Interviewer: The target is a phage tail assembly protein from Hyphomicrobiales: MSDDEDKKQPDMRAEAKITLDFPIEVEGQKYSSLTMRRPKTKDSKKAAKFKGHDADRGVLLLADLCGVAPNVIDELDEYDAKKLGDQLDAFRGGQSS

The starting minibinder is: PRRSEIRRIINILEYLLRRARDNGDDDDDRMTEDEIVDFALDMAGPDSSVSRSDARRLYREVARELDAQ

Here is the predicted structure of the unmutated complex.
Amino acid sequence: MSDDEDKKQPDMRAEAKITLDFPIEVEGQKYSSLTMRRPKTKDSKKAAKFKGHDADRGVLLLADLCGVAPNVIDELDEYDAKKLGDQLDAFRGGQSS
Amino acid sequence: PRRSEIRRIINILEYLLRRARDNGDDDDDRMTEDEIVDFALDMAGPDSSVSRSDARRLYREVARELDAQ
Repeated sequence: MSDDEDKKQPDMRAEAKITLDFPIEVEGQKYSSLTMRRPKTKDSKKAAKFKGHDADRGVLLLADLCGVAPNVIDELDEYDAKKLGDQLDAFRGGQSS
Repeated sequence: PRRSEIRRIINILEYLLRRARDNGDDDDDRMTEDEIVDFALDMAGPDSSVSRSDARRLYREVARELDAQ
């Protein structure tokens, strides 16, 4: 029959604020939240130009969307990094698991 | 301000250079200076006041500092 009719609504905002449960300090600057802009296809294509590990491509994409240098993303607690990944999925419409 | 913009670009360049050096034994797969500079400028965005010439200068300073480690 048809696909599952219970579709998740994408996050329709132009950006979203992610509060960090484990704030960090990088080069004297404190981060307690990050603001991620809604991605376009060109953003993912830019990150894909990096010649290296897939994990670094992911870091570069998140850094670009949040307007920070990638070393800030590297310093995040993994719990908060997962929140960034979840927000990215929400912008993309989220896949049912 | 311009100082925080320069710091962000330096951090992008350092990140890319460290990761490119992790792939250093594969010359055909290694990102070139031009590729790294262009990537960092793209991340800084079209409204950045940092010129390509400035980014290349910063690249060379970062590369020198990493070589001294």

Designer: All structures and outcomes here are computed predictions, untested by experiment.

Interviewer: Is binding worse or better with the binder mutations I to V at position 12 and R to K at position 30?

Designer: Far worse, by prediction. In the first helix, I12 rests against target A69 and P70, while loop residue R30 only grazes target K51. The mutant cannot be placed reliably, so neither mutation can be singled out. The starting design remains our template.

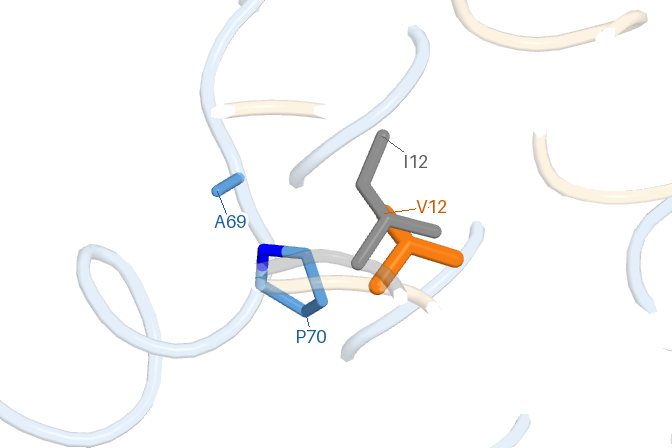
I to V at position 12, overlaid on the template's pose near target A69 and P70, with the old side chain gray, the new orange and target residues blue. Each close-up shows one of several predicted models, with close polar atoms joined by dashes; only those that persist from model to model count as bonds in the text.

Interviewer: Does D to S at position 22 strengthen or weaken the complex?

Designer: Neither, in the model. Neither side chain makes lasting contact with the target, and the template stays.

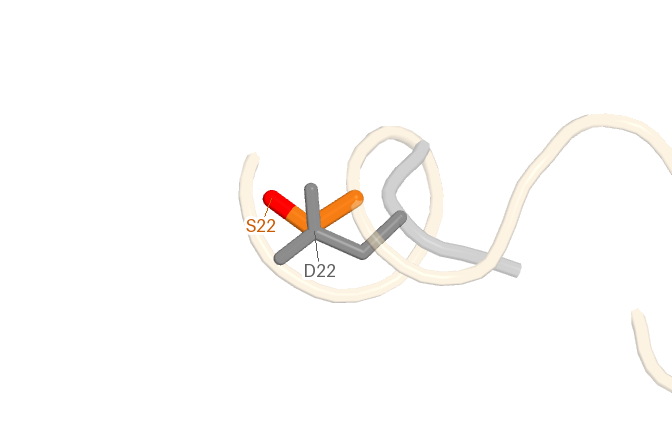
D to S at position 22, with no target residue close enough to draw.

Interviewer: Is M to S at position 31 expected to increase affinity?

Designer: No, a large decrease is expected. M31 reaches from the loop to target F50 and K51. Serine loses both contacts, probably because it is too short and polar to cover that surface.

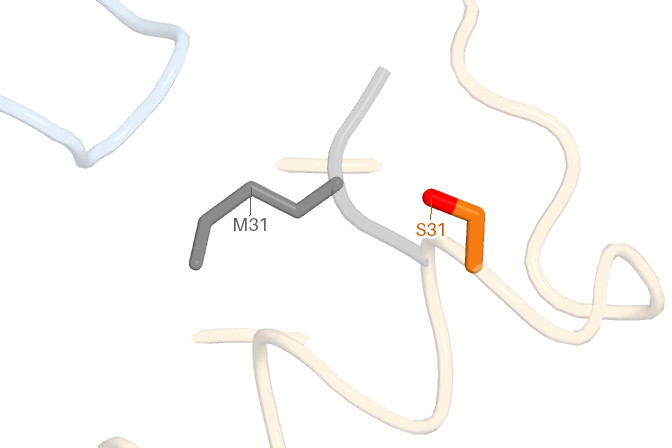
M to S at position 31, with the old binder overlaid on the new pose.

Interviewer: Is binding preserved, improved or reduced following N to Y at position 23 and F to W at position 39?

Designer: Reduced, in the prediction. Y23 trades a hydrogen bond to the target's K51 backbone for packing against K51, G52 and H53. In the second helix, W39 keeps phenylalanine's target partners, but binder D42 loses a backbone hydrogen bond to target K46. Extra bulk at either site may disturb the fit.

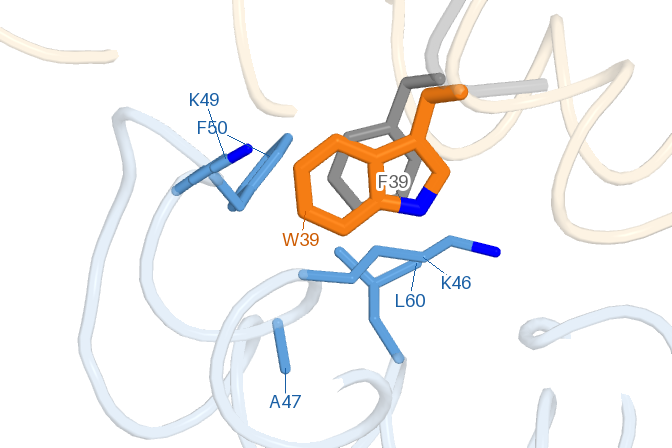
F to W at position 39, with target K46, A47, K49, F50 and L60.

Interviewer: In what direction, if any, would R to I at both positions 8 and 19 move binding?

Designer: Downward, as computed. R8 lies against target G67 and A69, whereas I8 only brushes A69. I19 still meets target D56 but loses F50 and the salt bridges to D56 and D74. Which loss matters is unresolved.

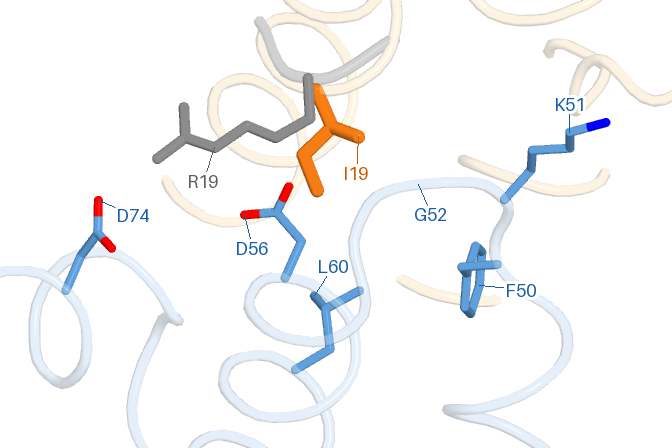
R to I at position 19, with target residues including F50, D56 and D74.

Interviewer: Could M to Q at position 31 and F to V at position 39 give a tighter hold?

Designer: No, a far looser hold is predicted. Q31 keeps methionine's partners and adds hydrogen bonds to the target backbone at K49 and K51. But V39 retains only target K49, losing K46, A47, F50 and L60, and binder E35 loses its salt bridge to target K51. The missing aromatic ring is a plausible cause, though it isn't isolated.

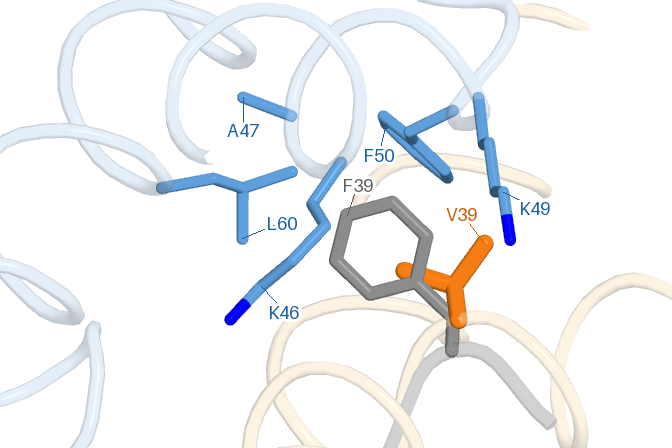
F to V at position 39, with target K46, A47, K49, F50 and L60.

Interviewer: Is binding worse or better with N to A at position 23?

Designer: Far better, by prediction, and this mutant becomes the template. Alanine gives up the hydrogen bond to target K51 and has no stable contact, while binder R8 gains a hydrogen bond to the target's V68 backbone. The contacts hardly explain so large a gain; alanine may help by favoring the helix.

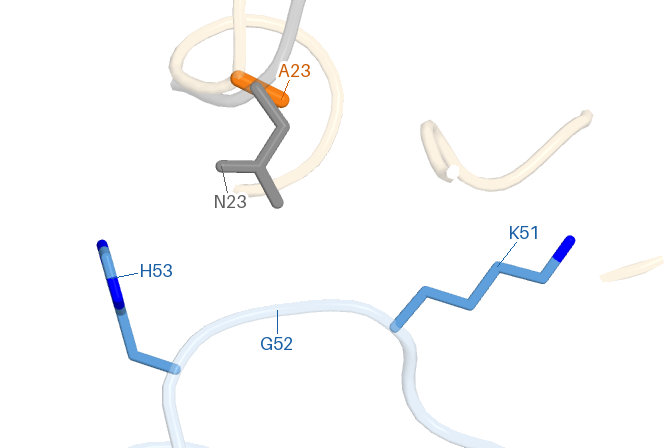
N to A at position 23, with target K51, G52 and H53.

Interviewer: Do E to R at position 35 and F to I at position 39 strengthen or weaken the complex?

Designer: They greatly weaken the modelled complex. E35 forms a salt bridge with target K51, whereas arginine puts positive charge beside that lysine. I39 reaches only target K49 and F50, and binder R8 loses its contacts with target V68 and A69. Repulsion and reduced packing may both contribute.

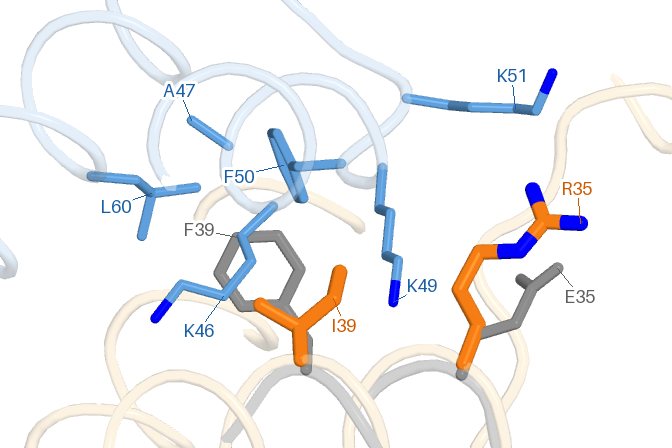
E to R at position 35 and F to I at position 39, with target residues including K49, F50 and K51.

Interviewer: Are R to H at position 8 and R to A at position 19 expected to increase affinity?

Designer: Yes, an increase is expected, making this the template. H8 packs against target V68 and A69 without arginine's hydrogen bond. A19 keeps target F50 and D56 but forfeits both salt bridges, so those appear dispensable. Binder D22 now hydrogen-bonds to target H53, and binder I12 and Y15 reach target A69 and D74, respectively. Smaller side chains may let the helix settle better.

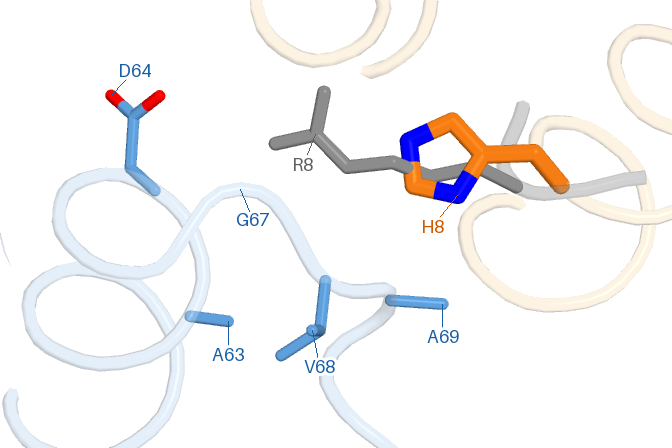
R to H at position 8, with target residues including G67, V68 and A69.

Interviewer: Is binding preserved, improved or reduced following I to M at position 12 and F to R at position 39?

Designer: Sharply reduced, in the prediction. M12 keeps target A69 and P70. R39 forms a salt bridge with target D64 but abandons K46, F50 and L60, suggesting that a charge pair cannot replace the ring's packing.

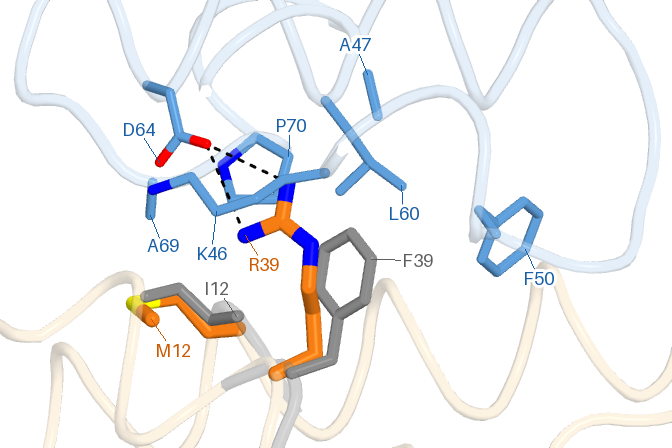
I to M at position 12 and F to R at position 39, with target residues including F50, L60, D64 and P70.

Interviewer: Which way, if any, would L to I at position 16 and L to V at position 17 move binding?

Designer: Predicted binding stays put. I16 keeps target F50 but loses L60, and position 17 has no lasting contact either way. Binder D22 loses its hydrogen bond to target H53 at little apparent cost.

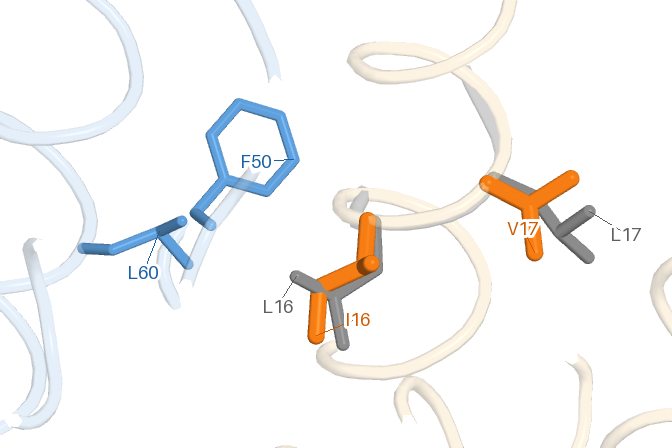
L to I at position 16 and L to V at position 17, with target F50 and L60.

Interviewer: Could L to V at position 17 alone tighten the hold?

Designer: No, the modelled hold stays similar. Neither residue engages the target, which probably explains the tolerance.

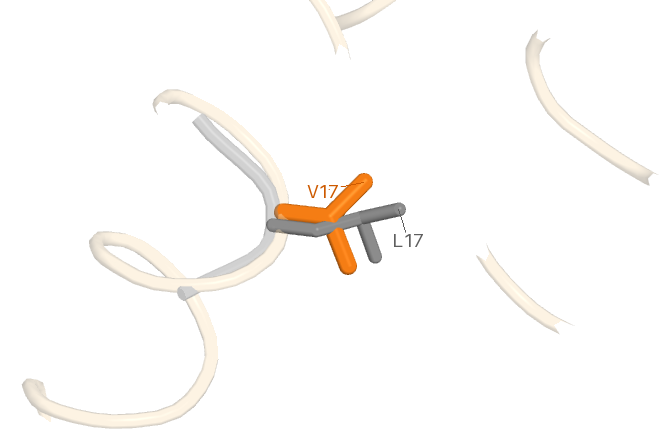
L to V at position 17, with no target residue close enough to draw.

Interviewer: Is binding worse or better with D to G at position 29?

Designer: Neither, by prediction. This loop position only skims target K51 in both forms, so its negative charge seems to contribute little.

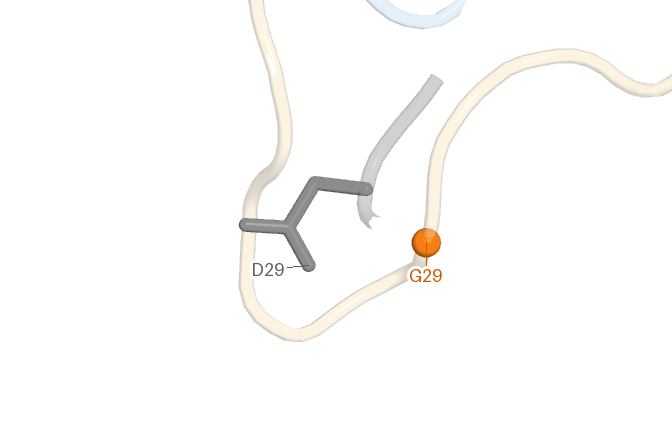
D to G at position 29, with no target residue close enough to draw.

Interviewer: Do D to S at position 22 and V to I at position 37 strengthen or weaken the complex?

Designer: They do neither in the model. The hydrogen bond from D22 to target H53 becomes a glancing contact, and position 37 stays off the interface.

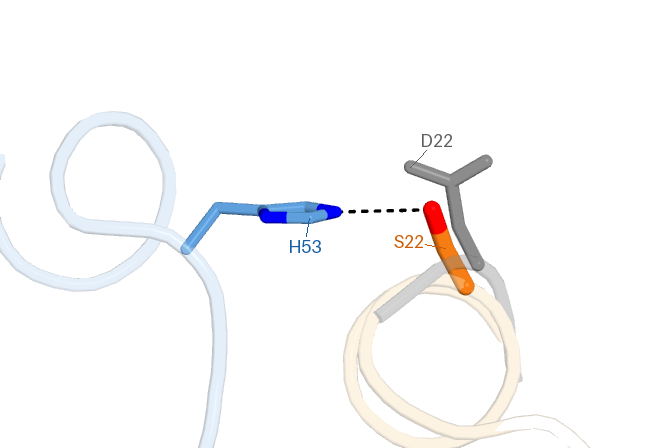
D to S at position 22 in the double mutant, with target H53.

Interviewer: Is D to S at position 22 alone expected to increase this template's affinity?

Designer: No real change is expected. A backbone hydrogen bond to target H53 replaces aspartate's, so the acidic side chain appears unnecessary. The template is unchanged.

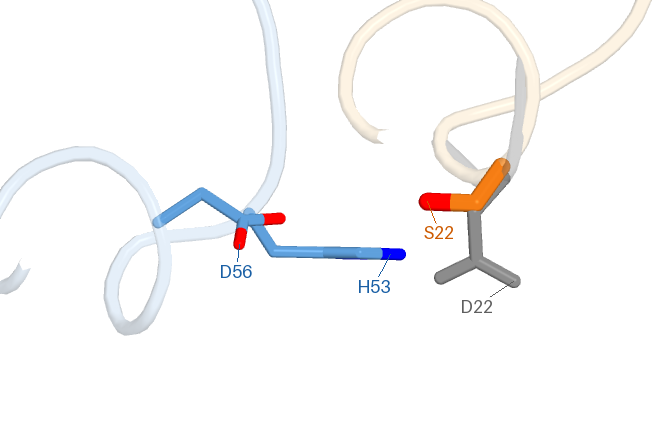
D to S at position 22, with target H53 and D56.

Interviewer: Is binding preserved, improved or reduced following H to R at position 8 and A to S at position 23?

Designer: Reduced, as computed. R8 hydrogen-bonds to the target's G67 backbone but loses histidine's packing against V68 and A69. S23 lies against target G52 and H53, as A23 does in this template. Either the lost packing or serine's weaker helix preference could be responsible.

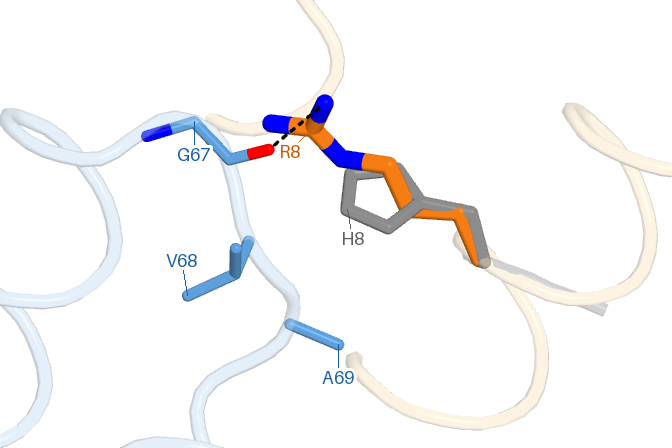
H to R at position 8, with target G67, V68 and A69.

Interviewer: In what direction, if any, would L to I at position 16 alone move binding?

Designer: It stays about level in the prediction. Both side chains meet target F50 and L60, so either hydrophobic shape seems to serve.

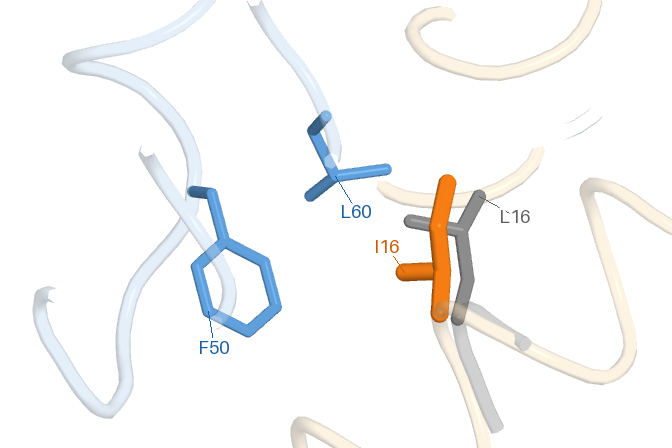
L to I at position 16, with target F50 and L60.

Interviewer: Which design comes out best overall?

Designer: The one carrying R to H at position 8, R to A at position 19 and N to A at position 23. It is predicted to bind far better than the start, with a confidently modelled interface: PRRSEIRHIINILEYLLRAARDAGDDDDDRMTEDEIVDFALDMAGPDSSVSRSDARRLYREVARELDAQ

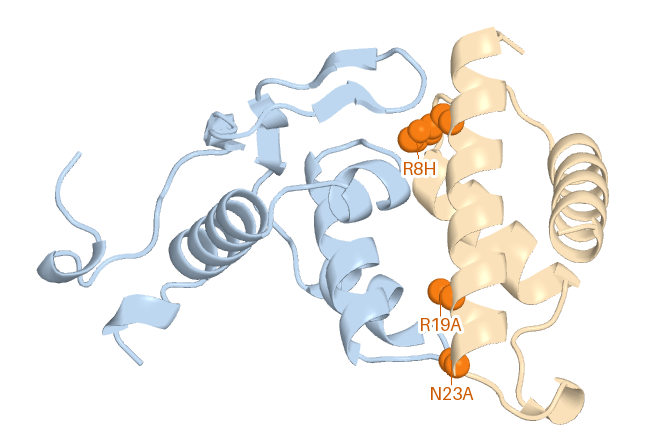
The final complex, with the target pale blue, the binder pale orange and side chains that differ from the start as orange spheres.

Interviewer: What does this target want from a binder?

Designer: The predictions favor hydrophobic cover over target F50 and L60, supplied by binder Y15, L16, M31, F39 and M43, with I12 against target A69 and P70. The evidence is clearest for a long side chain at 31. Phenylalanine looks preferred at 39, though every replacement comes with a second mutation. Around this core, binder N11 and Y15 hydrogen-bond to target E27 and D56, and binder E35 and D42 pair with target K51 and K46.

Along the first helix, the predictions favor alanine at 23, and histidine at 8 together with alanine at 19. Positions 16, 17, 22, 29 and 37 tolerate the substitutions tried, without gain. The predictions argue against a small polar residue at 31 and, less certainly, against positive charge at 35 or trading the ring at 39 for a salt bridge.